Designing a minibinder against a DUF2267 domain-containing protein

The target was a DUF2267 domain-containing protein from Ralstonia pickettii.

Target sequence: MPVPFEYQNPTLQFERFLVAARDYSGLATTNMAWNMVVGVLHAFRARLSVADGIRFAQALPPMVRALFVEDWDPALPQREFGDAQGWLADVRSVRHQHNFSPDNAVAAVAHALRDQVPPGTWDRAMQMLPEAARHYWALD

Starting binder sequence: PTVQERILALVDRLMPNLPSLRSFVRGDLEHLFKFVEEHPDISAEELRDILENLFDFYFIEHPAAPLFSEEDKAEMKRLFEAYAEAVEANQ

Computed backbone of the complex, before any changes:
């Protein structure tokens, strides 16, 4: 029985996602982009209900979905969305001695996600989330 | 051989049976070498921070890190420092 397409080459898809995030952010290495991606995903996750987090995760490529849910303690209180300075501070707190996330970190990950997620799928996921959640991923 | 070539040769020697990891590490290093060429104003301190992060990620924290001897890790660290010194000397 054939494996669905998105599960046939998940490692290759994930590597391409990390490289795109690196390139959009201007980071020197892919491992720096890994820390940035974790920070951006987990800062967003912390501001969602568990139910909305699960809804958002449905749109993600399989390896990105795994990273989005990794180390999730659903008992932690949901944080308010706040502003971009607060988001970036949380992004940079991930492995803080080894986090080089630039000012454009959230936008870089947003671009990399849009390269991977079909536009219709992305739009449907954004419509199911609060306006503040849509604003987090917004690109000018 | 250049310091960059010696680093890549050491990666190949350390990871003969880990082709996916070898490809990832080589790709990261090759991109870093190009990044440094394209950013001539990078400081030696900044470059050493990037190299330390790269070393910790692949040679300390990575699940495969226990496969490498302490001598081999020390050699990689010396080569990373030699690279930073070579870049600094050319500025």
């Amino acid at each position: 029985m054939p494996v669905p397409f998105e599960y046939q080459n998940p490692t290759l898809q994930f590597e391409r996602f990390l490289v795109a995030a690196r390139d959009y952010s201007g980071l020197a290495t892919t491992n720096m982009a890994w820390n940035m991606v974790v920070g951006v995903l987990h800062a967003f996750r912390a501001r969602l209900s568990v139910a909305d987090g699960i809804r958002f995760a449905q749109a993600l490529p399989p390896m990105v979905r795994a990273l989005f849910v990794e180390d999730w303690d659903p008992a932690l209180p949901q944080r308010e969305f706040g502003d971009a300075q607060g988001w970036l501070a949380d992004v940079r707190s991930v492995r803080h001695q080894h986090n080089f996330s630039p000012d454009n970190a959230v936008a870089a990950v947003a671009h990399a996600l849009r390269d991977q997620v079909p536009p219709g799928t992305w739009d449907r996921a954004m419509q199911m989330l609060p306006e503040a959640a849509r604003h987090y991923w917004a690109l000018d | 051989p250049t310091v960059q070539e010696r680093i890549l040769a050491l990666v190949d020697r350390l990871m003969p049976n880990l082709p996916s990891l070898r490809s990832f590490v080589r790709g990261d290093l090759e991109h870093l070498f190009k990044f440094v060429e394209e950013h001539p104003d990078i400081s030696a301190e900044e470059l050493r921070d990037i190299l330390e992060n790269l070393f910790d990620f692949y040679f300390i924290e990575h699940p495969a890190a226990p496969l490498f001897s302490e001598e081999d890790k020390a050699e990689m660290k010396r080569l990373f420092e030699a690279y930073a010194e070579a870049v600094e000397a050319n500025q």

All structures and outcomes here are computed predictions, and no binding was measured.

1. D28S + H31K made a far poorer predicted binder than the starting design. On the binder's second helix, Asp28 had hydrogen-bonded to the backbone and side chains of target Thr30 and Asn31, while His31 bonded to target Arg22 and the Ala28 backbone. The candidate had no reliable pose. Serine may have been too short, or lysine repelled by the arginine.

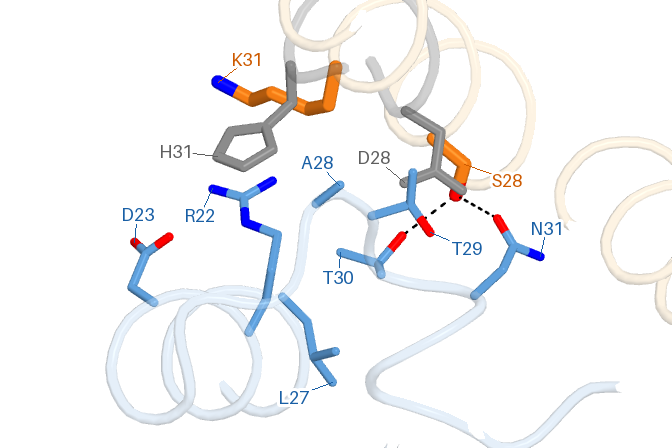
Binder changes D28S + H31K near target Arg22, Ala28, Thr30 and Asn31, with old side chains gray, new ones orange and target residues blue. Here and below, any dashes link polar atoms that lie close in one sampled model; the description keeps to bonds found in a majority of the models.

2. With N53D + N90A, the candidate was about as good a predicted binder as the start. On the binder's third helix, Asp53 still hydrogen-bonded to target Asn31 and gained a salt bridge to target Arg95, but stopped packing against target Phe100. Gain and loss may have cancelled. Binder position 90 made no lasting contact.

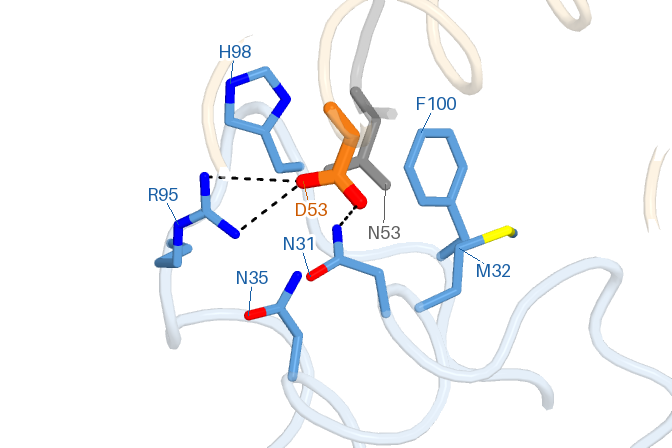
Binder change N53D among target Asn31, Arg95, His98 and Phe100.

3. D28Q alone gave a poorer predicted binder, and the model could not place it confidently. Binder Asp28 had sat where a target helix begins, at Thr30. Exposed backbone NH groups at such sites suit a short, negative side chain, which may explain why the longer, neutral glutamine was no substitute.

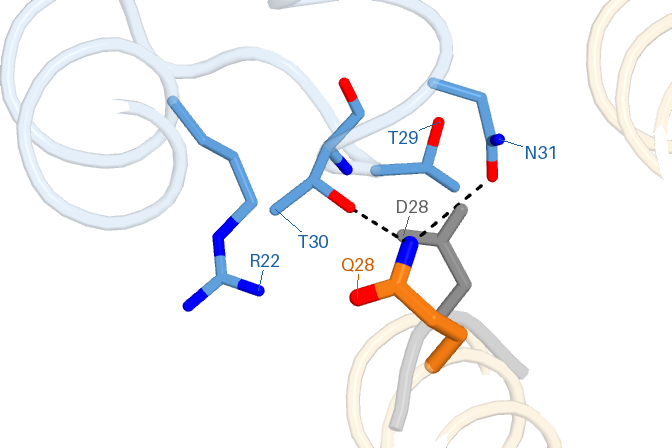
Binder change D28Q beside target Thr29, Thr30 and Asn31.

4. A far poorer predicted binder came from F24I + L32Q. On the binder's second helix, Phe24 had rested against target Glu15, and Leu32 against target Thr29. With both changed together and no dependable pose to inspect, the loss could not be assigned to either.

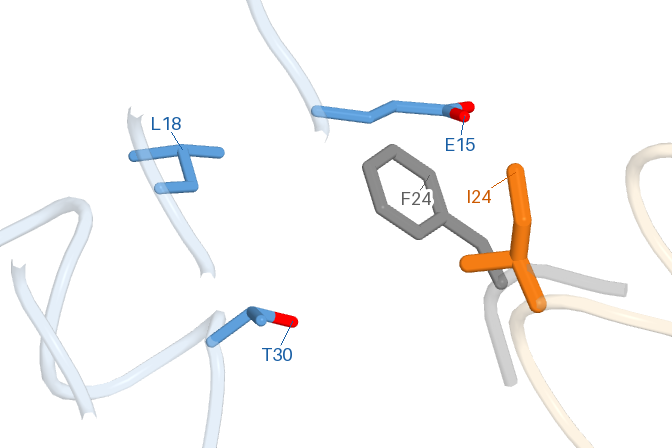
Binder change F24I near target Glu15, Leu18 and Thr30.

5. F35W produced a better predicted binder and became the running best. Like the phenylalanine, binder Trp35 lay against target Ala28, but it also hydrogen-bonded to the backbone of target Gly26. The indole NH, which phenylalanine lacks, probably explained the gain, even though binder Asp28 lost its bond to the target Asn31 backbone.

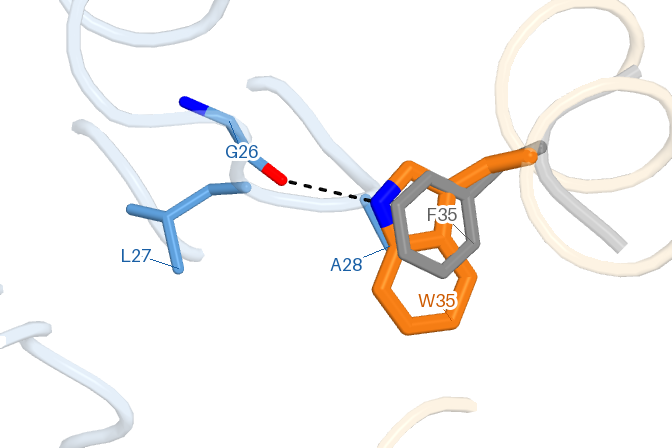
Binder change F35W against target Gly26, Leu27 and Ala28.

6. P16E + I42L was neither a better nor a poorer predicted binder than the running best. Both positions lay in binder loops without steady target contact. Elsewhere, binder Asn53 gained a hydrogen bond to target His98, and binder Ile50 lost touch with target Phe100. Neither change was kept.

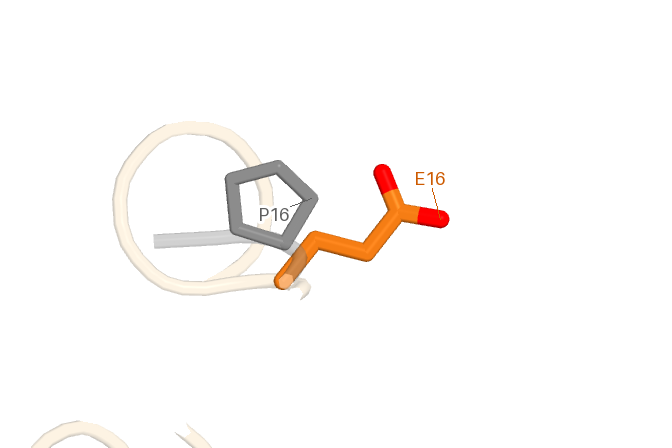
Binder change P16E, with no target residue close enough to draw.

7. D28L + Y58F yielded a far poorer predicted binder. Leucine resembles aspartate in shape but could not supply binder Asp28's hydrogen bonds to target Thr30 and Asn31, while binder Tyr58 had only grazed target Asn31. No reliable pose emerged. Position 28 seemed the likelier cause, though this pair could not show it.

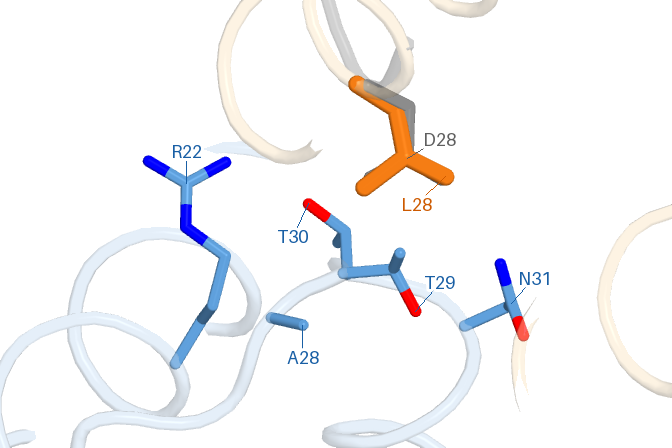
Binder change D28L, laid onto the earlier design's pose, near target Thr29, Thr30 and Asn31.

8. F24R + I42L + N53S + Q91R gave a better predicted binder, and all four changes joined Trp35 in the running best. Binder Ser53 kept the asparagine's hydrogen bonding to target Asn31 and its packing on target His98 and Phe100, and added a backbone bond to Asn31. Binder Phe57 now reached target Trp34, perhaps because the smaller serine let the helix settle closer. Binder Arg24 only brushed target Glu15, and the loop changes at binder positions 42 and 91 made no steady contact. No single change could be credited.

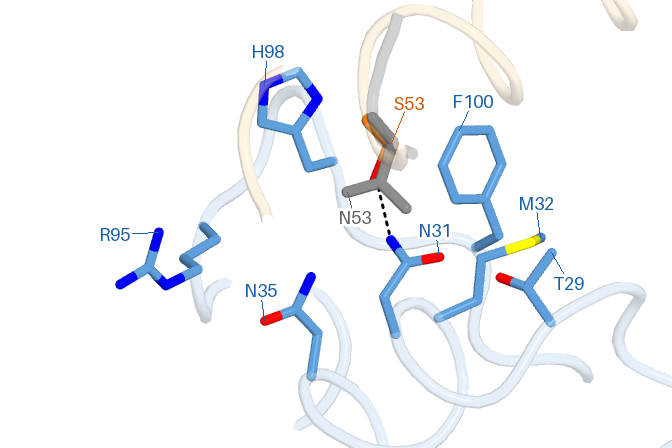
Binder change N53S among target Asn31, Met32, His98 and Phe100.

9. The candidate carrying H31F + L54Y + F57V + E61L was a far poorer predicted binder, with no trustworthy pose. It gave up binder His31's hydrogen-bonding groups, the Phe57 ring that had met target Asn31 and Trp34, and the Glu61 charge that had paired with target Arg95. It also enlarged binder Leu54, which had lightly touched target Thr29 and Asn31. Any of these could have contributed.

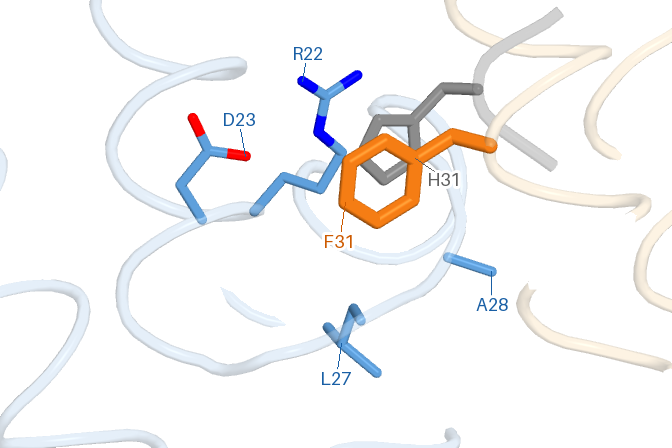
Binder change H31F near target Arg22, Asp23 and Ala28.

10. H31L + L32Y + E52P + S53G made a far poorer predicted binder. The pose shifted: binder Leu31 left target Arg22 and Ala28 for target Phe5, Glu6 and Pro118, and binder Tyr32 also met Phe5. Binder Pro52 and Gly53 no longer touched target His98. Proline and glycine tend to destabilize helices, so the binder's third helix may have suffered as well.

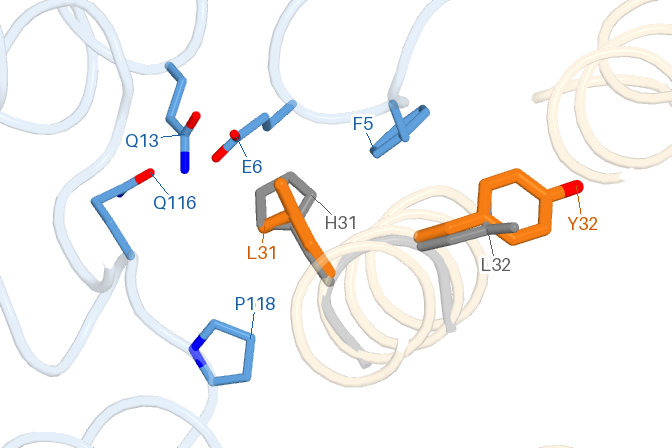
Binder changes H31L + L32Y, with the old binder laid onto the new pose, near target Phe5, Glu6 and Pro118.

11. On its own, D28L gave a far poorer predicted binder that could not be placed with confidence. This change was therefore enough for a large loss without Y58F. A nonpolar side chain presumably left the backbone and hydroxyl of target Thr30 without their hydrogen-bonding partner.

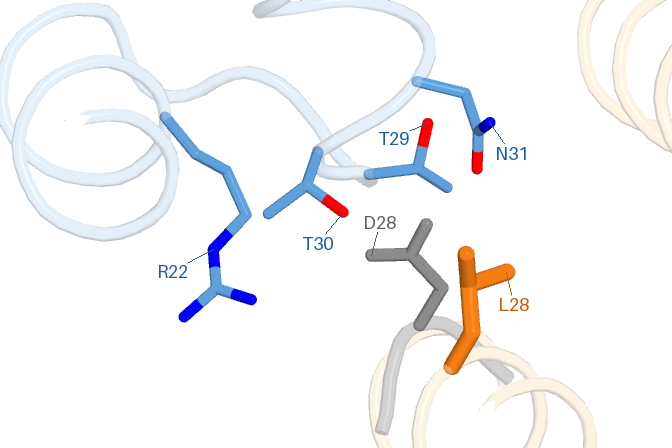
Binder change D28L beside target Thr29, Thr30 and Asn31.

12. R24H + L32R + E52V + Y58V resulted in a far poorer predicted binder. The original binder residues had made only glancing contacts: Arg24 with target Glu15, Leu32 with target Ala28 and Thr29, Glu52 with target His98, and Tyr58 with target Thr30. Such light contacts did not explain the loss, and the candidate's pose was too uncertain to help.

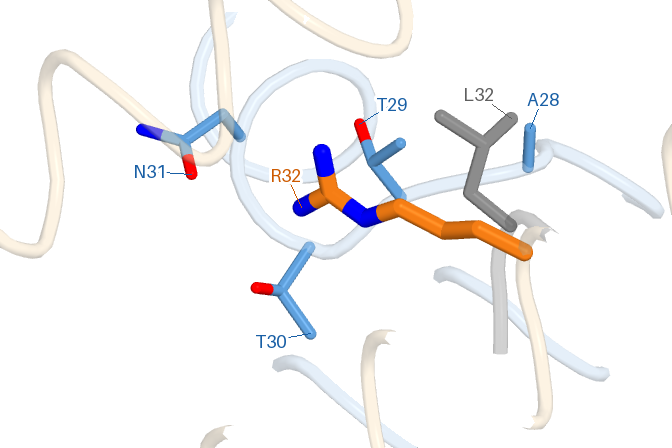
Binder change L32R near target Ala28, Thr29 and Thr30.

13. E52D left the design an essentially unchanged predicted binder and was not kept. Either acid at this position on the binder's third helix just skimmed target His98, so its length seemed to matter little. Binder Ser53 lost its backbone bond to target Asn31 without evident cost.

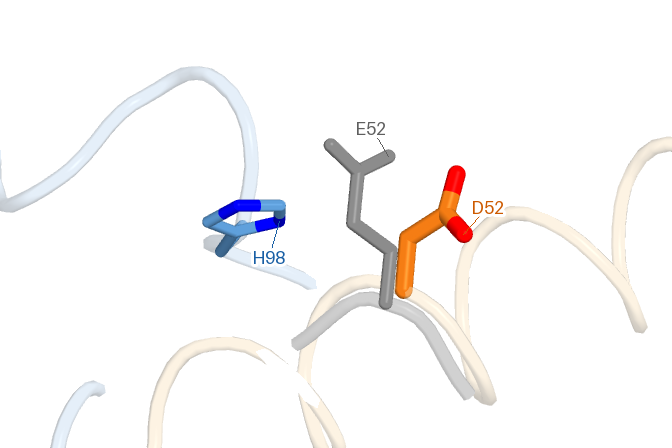
Binder change E52D beside target His98.

14. Combining R24K + L32F gave a far poorer predicted binder. Binder Lys24 formed a salt bridge with target Glu15, and binder Phe32 packed on target Ala28 and Thr29. However, binder Asp28 stopped packing on target Thr30, and binder Ser53 lost its hydrogen bonds to target Asn31. The new contacts may have pulled the binder away from more valuable ones.

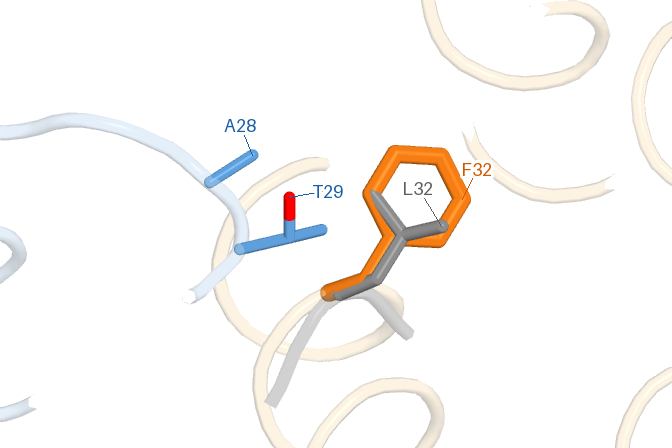
Binder change L32F against target Ala28 and Thr29.

15. R24Y + F57Q was a poorer predicted binder than the running best. Binder Tyr24 hydrogen-bonded to target Thr30 and the Asn31 backbone, and binder Gln57 to target Asn31, Asn35 and Arg95. Yet the packing on target Trp34 vanished, binder Ser53 bonded to target His98 instead of Asn31, and binder Asp56 lost its bond to His98. New hydrogen bonds must compete with water, and these apparently did not repay the losses.

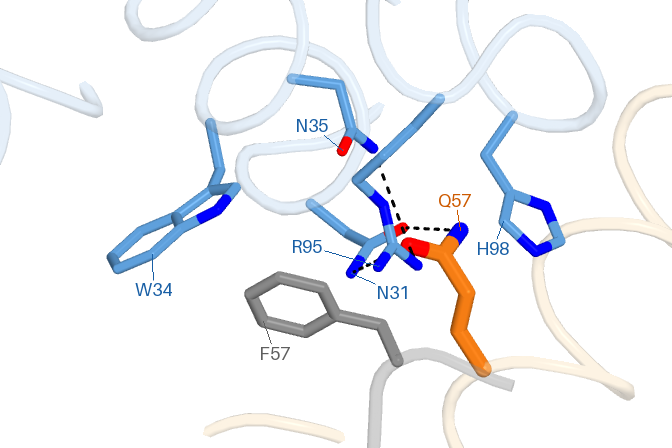
Binder change F57Q among target Asn31, Trp34, Asn35, Arg95 and His98.

16. A84V gave a comparable predicted binder and was not carried forward. Neither alanine nor valine at this position on the binder's fourth helix made lasting contact with the target.

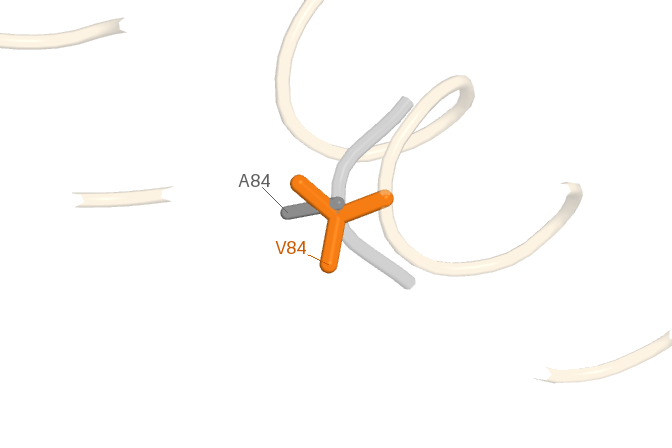
Binder change A84V, with no target residue close enough to draw.

17. With K73L + M76L, the candidate was a better predicted binder and became the running best. Both positions lay on the binder's fourth helix and had no steady target contact before or after, so contacts did not explain the gain. Leucine favors helices and might have firmed up the binder's own fold.

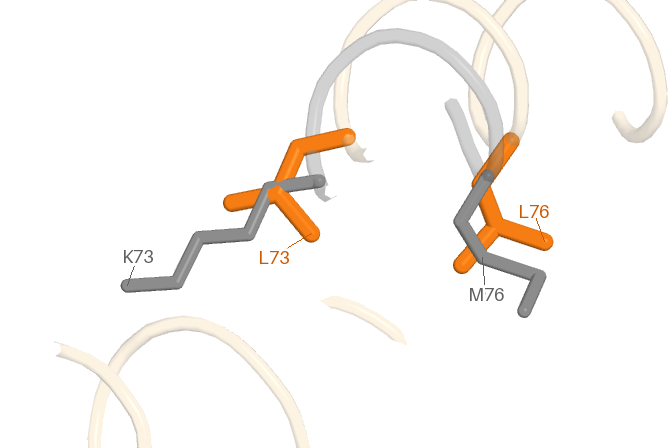
Binder changes K73L + M76L, with no target residue close enough to draw.

18. H31L + I50L made a far poorer predicted binder, lacking a dependable pose. Leucine could not reproduce binder His31's hydrogen bonds to target Arg22 and the Ala28 backbone, a plausible cause. Binder Ile50 had packed on target Met32, however, and its change of shape may also have mattered.

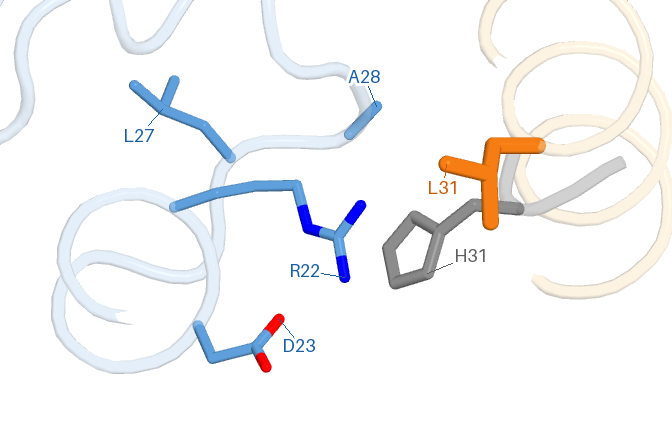
Binder change H31L near target Arg22, Leu27 and Ala28.

19. A far poorer predicted binder resulted from R24M + W35Y + S53D + R91Q. Binder Tyr35 still touched target Ala28 but lost tryptophan's bond to the target Gly26 backbone and its packing on Leu27. Binder Asp53 formed a salt bridge with target Arg95, binder Met24 lay against target Glu15, and binder Gln91 made no steady contact. Since aspartate at position 53 had been tolerated earlier, losing the indole was a likely, though not isolated, cause.

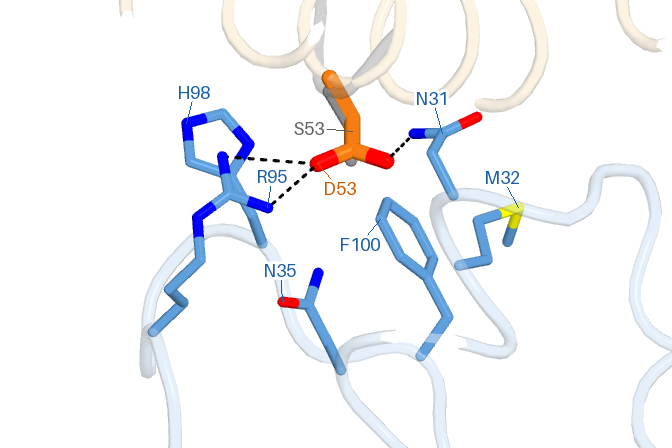
Binder change S53D among target Asn31, Arg95, His98 and Phe100.

The best design overall was candidate 17, which carried F24R + F35W + I42L + N53S + K73L + M76L + Q91R. It was a far better predicted binder than the start, with a confidently modelled interface.

Final binder sequence: PTVQERILALVDRLMPNLPSLRSRVRGDLEHLFKWVEEHPDLSAEELRDILESLFDFYFIEHPAAPLFSEEDLAELKRLFEAYAEAVEANR

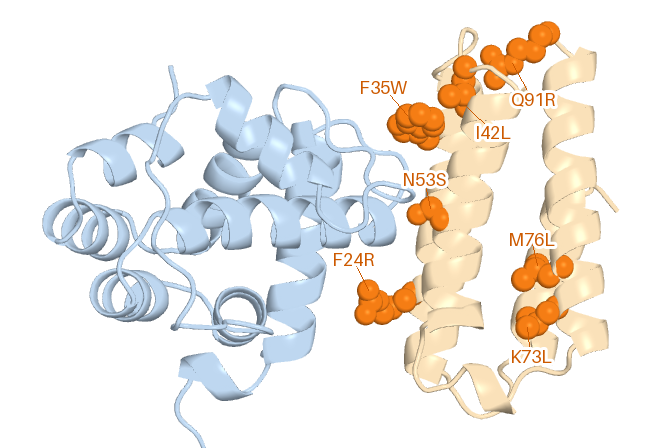
The final complex, with the target pale blue, the binder pale orange and side chains that differ from the start shown as orange spheres.

The predictions favored a binder whose second helix hydrogen-bonded to the target stretch from Arg22 to Asn31. The clearest requirement was the short carboxylate of binder Asp28, facing target Thr30 and Asn31. Binder position 35 favored tryptophan, which both packed on the target loop and bonded to its Gly26 backbone. Binder His31 paired with target Arg22 and Ala28, and every candidate replacing it fared far worse, though always alongside other changes.

On the binder's third helix, the favored design had a small polar Ser53 meeting target Asn31, His98 and Phe100, an aromatic Phe57 against target Asn31 and Trp34, and a nonpolar Ile50 against target Met32. Its acids Asp49, Asp56 and Glu61 met target Phe100, His98 and Arg95, respectively. These preferences were less certain, as none was tested alone.

The predictions argued against neutral replacements for binder Asp28 and, more tentatively, against replacing binder His31 or Leu32 or putting proline and glycine in the third helix. Extra salt bridges and hydrogen bonds brought no predicted advantage in candidates that also lost the hydrogen bonding of binder Ser53 to target Asn31.